Biochemist: A phenylalanine in a loop of the target sits among several of the binder's aromatic rings. The target is the MAGE domain of mouse melanoma-associated antigen B16, and the binder is a nanobody, numbered sequentially rather than by an antibody scheme.

Target: VDGKVDFLVNYMLYKYQVKEVMSMNDIMTLIVREDEDRFHEILMRASERMEMVFGLDVKEVDPINHCYALFIKLGLTYDGMRNDEYSFPKTGLLILILGVVFMKGNRATEEEIWEVLNPMGIYAGMTHFMFGDPRELITDEFVREQYLEYQPIANSDPIQYEYVWGLRAKAETSKMRVLEFVAKVHGSDPTVFLSQYEEA

Starting nanobody: DVQLVESGGGLVQAGGSLRLSCAASGFTLSEYFMYWGRQAPGKGREWVSGIFAFGDPTAYAKSVKGRFTISRDNAKNTLYLQMNNLKPEDTALYYCARVDFSYGGSDYWGQGTQVTVSS

This is the structural model for those sequences.
């Protein structure tokens, strides 16, 4: 069953790349096979991983024919996918960083970002199988896409830098929606983060 | 038991070629995203190339694109890395990994095979 969940995640990533819907019949035939009584468990677990890691929602878009499709979470319009080679959706990492910035008081130092990412196996100075050069992705691409702003901290000596939400993040999503995602990943009710909850 | 065994490393002159193999046991290799990584002495681990389960899409790090080719033989449950036009900076311990797509990196690793490229 765990292997079938992993295989379904890979199938979903492929279908997202080629922009095709997924039928229940195909999932049953190719992935689930003899474990058809476990279909909903396998689908639920794969969908959760798509949400948490990649920032994509799995939705039934044709309930008559039981077809599913993947949508970018939280109203965002960015997945970081490249059209010249296969790649991984970047939205999950983006949402995580937006959440860290919010949780740290609407700004996070570079050190604070890496403190969260390093335990997850994501390091500045190393390449990652999903994210390539993670520092370049965060500091260059997310900033270029206007989801983050990277700015000097006032009165710092030596000069240090911090991230804040960019205009695109503010326009497309909200602090409450991001807080709810972070709480889900953390396994907590959003009200546990009372000061951020009151701001949201 | 999940097991990954790399082979095919060795000493090669710059401009040469090598083919690495990764024999997998304890799981069906074709159901997982798999990748090759490498670690040079005194440096952090570097992702090299990956291959997706369904449809077998591939991806490469910028430093090896156009020179390296990842592939697999599902009948043999074996992953390959064809390395052409090798450079001294390609010198490293090369390992294969199975990924479960989590941020925590619960990857299964092989022991690695040493590749040394002389100038």
């Amino acid at each position: 069953v765990d292997g079938k969940v992993d295989f379904l995640v890979n199938y979903m990533l492929y279908k997202y790349q080629v922009k095709e819907v997924m039928s229940m019949n195909d999932i049953m035939t190719l992935i689930v096979r003899e474990d058809e009584d476990r279909f909903h468990e396998i689908l639920m677990r794969a969908s959760e991983r798509m949400e948490m890691v990649f920032g994509l929602d799995v939705k039934e878009v044709d309930p008559i024919n039981h077809c599913y499709a993947l949508f970018i979470k939280l109203g965002l319009t960015y997945d970081g996918m490249r059209n010249d080679e296969y790649s991984f959706p970047k939205t999950g990492l983006l949402i995580l960083i937006l959440g860290v910035v919010f949780m740290k008081g609407n700004r996070a130092t570079e050190e604070e970002i890496w403190e969260v990412l390093n335990p997850m196996g994501i390091y500045a100075g190393m390449t990652h199988f999903m994210f390539g050069d993670p520092r370049e992705l965060i500091t260059d691409e997310f900033v270029r896409e206007q989801y983050l702003e990277y700015q000097p901290i006032a009165n710092s000596d030596p000069i240090q830098y911090e991230y804040v939400w960019g205009l695109r993040a503010k326009a497309e999503t909200s602090k409450m929606r991001v807080l709810e995602f972070v709480a889900k990943v953390h396994g907590s009710d959003p009200t546990v983060f009372l000061s951020q909850y009151e701001e949201a | 038991d999940v097991q990954l065994v790399e082979s095919g490393g060795g000493l090669v002159q710059a401009g040469g070629s090598l083919r690495l193999s990764c024999a997998a046991s304890g799981f069906t290799l074709s159901e997982y995203f798999m990748y090759w990584g490498r670690q040079a002495p005194g440096k952090g681990r570097e992702w090299v190339s990956g291959i997706f389960a369904f449809g077998d899409p591939t991806a490469y790090a910028k430093s090896v694109k156009g020179r390296f080719t990842i592939s697999r033989d599902n009948a043999k449950n074996t992953l390959y890395l064809q390395m052409n036009n090798l450079k001294p900076e390609d010198t490293a311990l090369y390992y294969c990994a199975r990924v479960d797509f989590s941020y925590g990196g619960s990857d299964y690793w092989g022991q690695g095979t040493q590749v040394t490229v002389s100038s």

Structural biologist: That is target F129, met by binder F33, Y35, W47, V99 and F101. Nearby, CDR1 and CDR2 cover the target's Y86–F88 loop and the helix bearing F7, N10 and Y14. All structures and binding changes here are computed, not measured. Each variant builds on the template, the best design so far.

Biochemist: Would Y35→W/P57→I strengthen the binder's grip?

Structural biologist: No, it is predicted to weaken it. In CDR1, W35 rests on target F129 as the tyrosine does, while I57 in CDR2 keeps target Y86 and adds Y14. Elsewhere, binder Y32 loses its hydrogen bond to target D6, and binder W47 leaves target H128. The larger ring may disturb its neighbours, but the two edits cannot be separated.

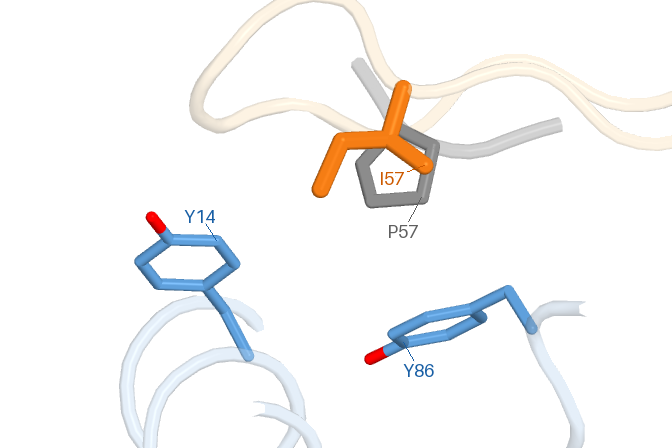
P57→I beside target Y14 and Y86, with the old side chain gray, the new one orange and target residues blue. Dashes in these pictures mark polar contacts in a single prediction; the discussion ignores those that don't recur across predictions.

Biochemist: Could E31→L/Y35→F weaken the interaction?

Structural biologist: Yes, the model says it likely does. Both CDR1 positions keep their packing partners, target F7 and F129 respectively, but leucine cannot make glutamate's salt bridge to target R33. Binder Y103 also loses a hydrogen bond to the backbone of target V53, so lost polar contacts may contribute.

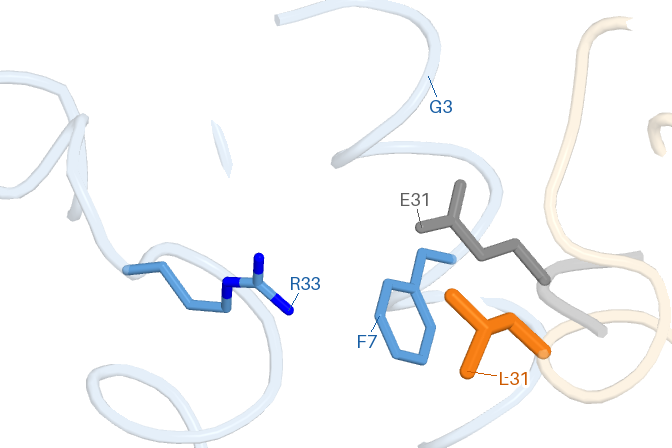
E31→L with target G3, F7 and R33.

Biochemist: Tell me if F54→V/P57→I/D107→F compromises binding.

Structural biologist: Yes, predicted binding suffers badly. In CDR2, V54 still meets target F7, Y11 and Y14 and adds N10, and I57 again reaches Y14. In CDR3, F107 leans on target F129, which aspartate only grazes, while binder Y35 loses that contact. Crowding around F129 is possible, though the contacts hardly explain so large a drop.

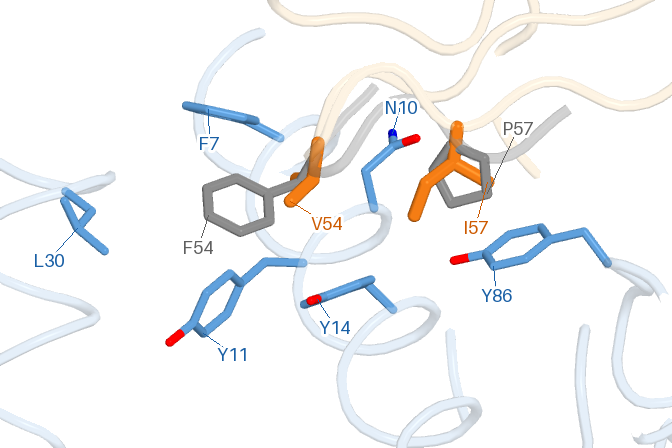
F54→V/P57→I with target F7, N10, Y11, Y14 and Y86.

Biochemist: Would D100→S/G105→S/S106→Y tighten the grip?

Structural biologist: Yes, predicted binding strengthens, and this becomes the template. All three edits lie in CDR3. S100 keeps the backbone hydrogen bond with target R49, position 105 loses a faint touch on target M120, and neither S105 nor Y106 holds a steady contact. The gains appear elsewhere: binder E31 makes a backbone hydrogen bond with target N10, and binder F52 meets target S87. The benefit may be indirect, through the loop's shape.

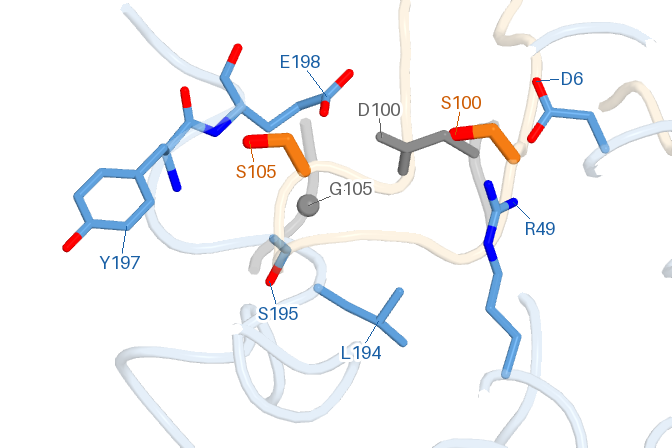
D100→S/G105→S with target D6, R49, S195 and Y197.

Biochemist: Could F54→V/S100→D/S105→G loosen the interaction?

Structural biologist: Yes, a large loss is expected. V54 gives up the phenylalanine's contact with target N10, D100 keeps the bond with target R49, and position 105 still has no steady partner. The nanobody shifts, separating binder F33 from target F129 and breaking binder W47's hydrogen bond to target T127. Since two template edits are also undone, valine alone cannot be blamed.

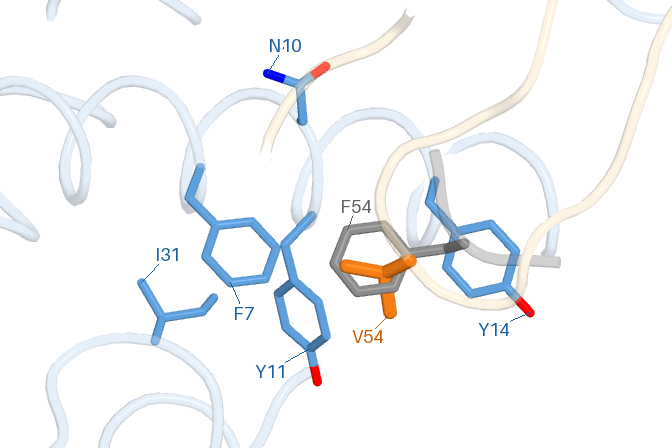
F54→V with target F7, N10, Y11 and Y14.

Biochemist: Tell me whether F33→Y/P57→I/D107→V compromises binding.

Structural biologist: It doesn't; modelled binding improves slightly, and these edits join the template. Y33 in CDR1 keeps target N10 and F88 but releases F129. I57 spans target Y14 and Y86, where proline reaches only Y86, and V107 turns aspartate's glancing contact with target F129 into packing. Modest aliphatic side chains plausibly suit these aromatic surfaces, though no single edit earns the credit.

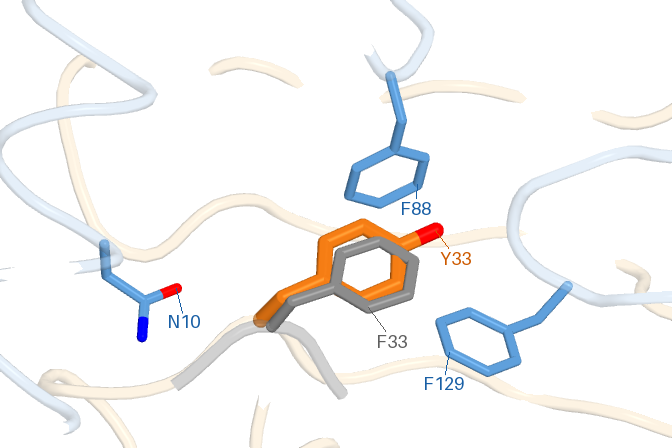
F33→Y with target N10, F88 and F129.

Biochemist: Would I57→A/S102→G/V107→E strengthen the hold?

Structural biologist: No, predicted binding stays roughly level, so the template stands. A57 keeps target Y86 but loses Y14, and G102 in CDR3, like serine, only skims the target. E107 trades packing on target F129 for a position near the like-charged D6. The nanobody shifts and its W47 gains contacts with target T127, which may offset those costs.

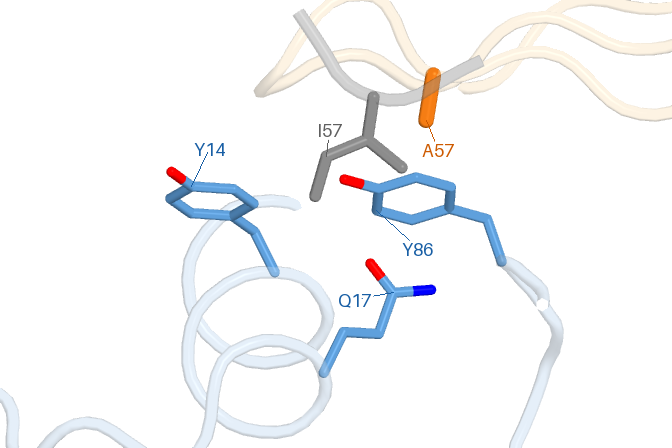
I57→A with target Y14, Q17 and Y86.

Biochemist: Could E31→V/S105→L weaken the interaction?

Structural biologist: Unlikely; it is expected to stay similar. V31 preserves both the packing on target F7 and the backbone hydrogen bond with N10. L105 settles against target F129, V192 and F193, where serine makes only fleeting contact. Hydrogen bonds to target D6 and R49 disappear, perhaps cancelling the gain, and neither edit is kept.

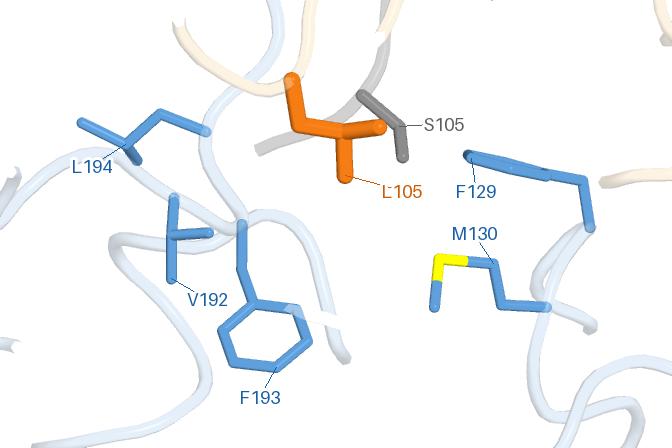
S105→L with target F129, M130, V192 and F193.

Biochemist: Tell me if E31→G/F52→M/G104→I compromises binding.

Structural biologist: Yes, in the prediction it does. G31 scarcely reaches target F7 and N10, both of which glutamate engages. M52 in CDR2 keeps target Q17 and Y86 and adds Y14, but loses L13 and F88. In CDR3, position 104 goes from brushing target M120 to lying against F193 and Q196 as the binder moves. Those new contacts apparently cannot replace the old ones.

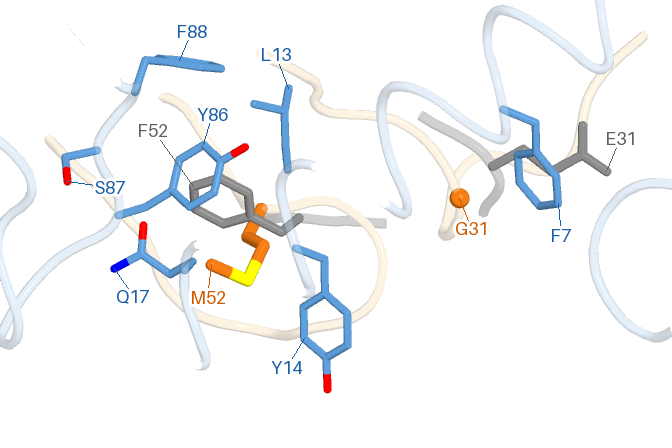
F52→M/E31→G with target F7, L13, Q17, Y86 and F88.

Biochemist: Would E31→I/A53→P/S105→G improve the grip?

Structural biologist: No, the computed grip weakens. I31 keeps target F7 and adds G3, P53 in CDR2 adds target F7 to alanine's contact with N10, and position 105 remains marginal. However, the binder shifts, and its residues 31 and 33 both lose backbone hydrogen bonds with target N10. Proline's rigid backbone could contribute to that.

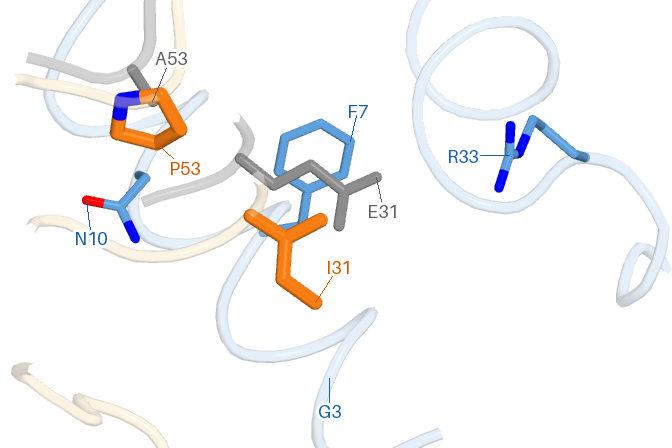
E31→I/A53→P with target G3, F7, N10 and R33.

Biochemist: Could Y33→H/G104→W weaken the interaction?

Structural biologist: Yes, and the predicted loss is large. H33 keeps tyrosine's partners, adding target Y86 and another hydrogen bond to N10. Where glycine only brushes target M120, W104 lodges among V53, L93, M120, I122 and their neighbours. Yet the binder is displaced, its Y32 leaving target D6 and its E31 losing the bond with N10. Burying the tryptophan may come at the expense of the overall fit.

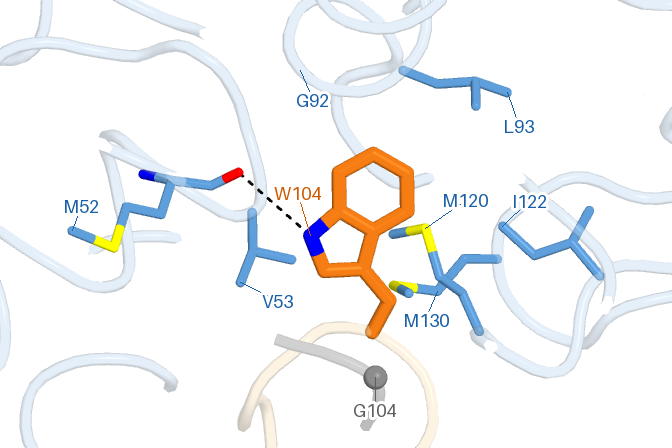
G104→W with target M52, V53, L93, M120, I122 and M130.

Biochemist: Tell me if A53→L/V99→L/S102→G compromises binding.

Structural biologist: Yes, severely, according to the model. In the template, A53 sits against target N10, V99 in CDR3 against target F129, and S102 grazes target R49 and V53. The variant cannot be placed reliably, so its contacts are unknown. G102 has already appeared in a neutral variant, which suggests that one or both leucines are too bulky.

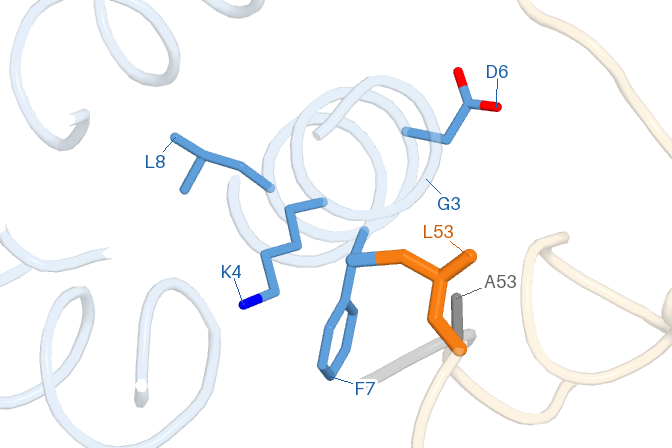
A53→L near target G3, D6 and F7, with the old binder laid onto the new pose.

Biochemist: Would E31→V/F54→W strengthen the grip?

Structural biologist: No, predicted binding stays about where it is, and the template is unchanged. V31 retains glutamate's contacts and adds target D6. W54 covers the same helix face as phenylalanine, extends to target L30 and I31, and hydrogen-bonds to the backbone of F7. There seems to be room for a larger ring, without evident reward.

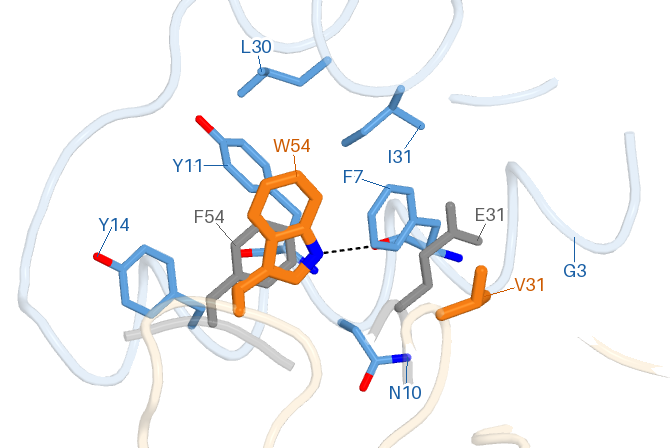
F54→W/E31→V with target F7, N10, Y11, Y14, L30 and I31.

Biochemist: Could F54→V/S102→G weaken the interaction?

Structural biologist: Unlikely; computed binding is similar, so the template stays. V54 holds target Y11 and Y14 but lets go of F7 and N10, and G102 skims target R49 and V53 as serine does. The binder shifts, yet valine is tolerated. The earlier large losses with V54 therefore probably depend on the accompanying edits or the template.

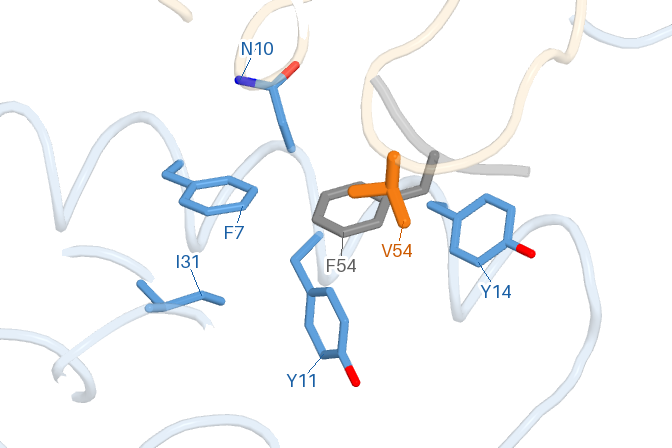
F54→V with target F7, N10, Y11, Y14 and I31.

Biochemist: Tell me whether A59→N/S102→L compromises binding.

Structural biologist: It doesn't; predicted binding is slightly stronger, and both edits are kept. N59 in CDR2 hydrogen-bonds to the backbone of target Y86, a residue alanine hardly reaches. L102 exchanges serine's faint contacts for packing on target D2, V5 and D6. Either could help. Binder Y32 loses its hydrogen bond to target D6 here too, so that bond appears dispensable.

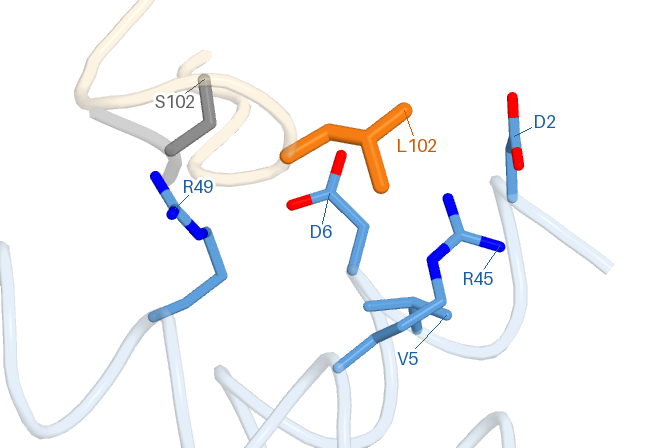
S102→L with target D2, V5, D6 and R49, with the old binder laid onto the new pose.

Biochemist: Which design comes out best overall?

Structural biologist: That one, carrying F33→Y/P57→I/A59→N/D100→S/S102→L/G105→S/S106→Y/D107→V. It is predicted to bind far better than the starting nanobody, with a confidently modelled interface.

Final nanobody: DVQLVESGGGLVQAGGSLRLSCAASGFTLSEYYMYWGRQAPGKGREWVSGIFAFGDITNYAKSVKGRFTISRDNAKNTLYLQMNNLKPEDTALYYCARVSFLYGSYVYWGQGTQVTVSS

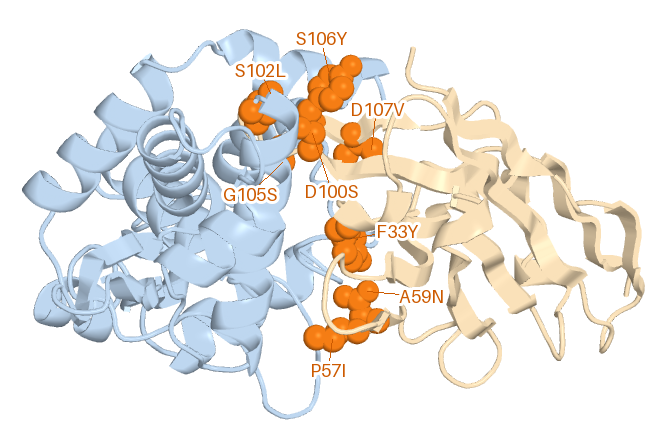
The final complex, with the target pale blue, the binder pale orange and side chains that differ from the start as orange spheres.

Biochemist: So what does this target want from a binder?

Structural biologist: The predictions favor a hydrophobic collar around target F129, formed by aromatic binder residues Y33, Y35, W47 and F101 and the compact V99 and V107. They favor binder F52 against the target's Y86–F88 loop, an aliphatic residue at 57 bridging target Y14 and Y86, and a hydrogen-bonding side chain at 59. Along the target's first helix, they favor backbone hydrogen bonds between binder 31 and 33 and target N10, a small residue at 53, a hydrophobic one at 54, serine at 100 and leucine at 102.

They disfavor variants with extra bulk at binder 53, 99 or 104, phenylalanine at 107, or replacements for Y35 or F52, although these edits all come in combinations. Above all, the predictions favor adding modest contacts while preserving the fit around target N10 and F129.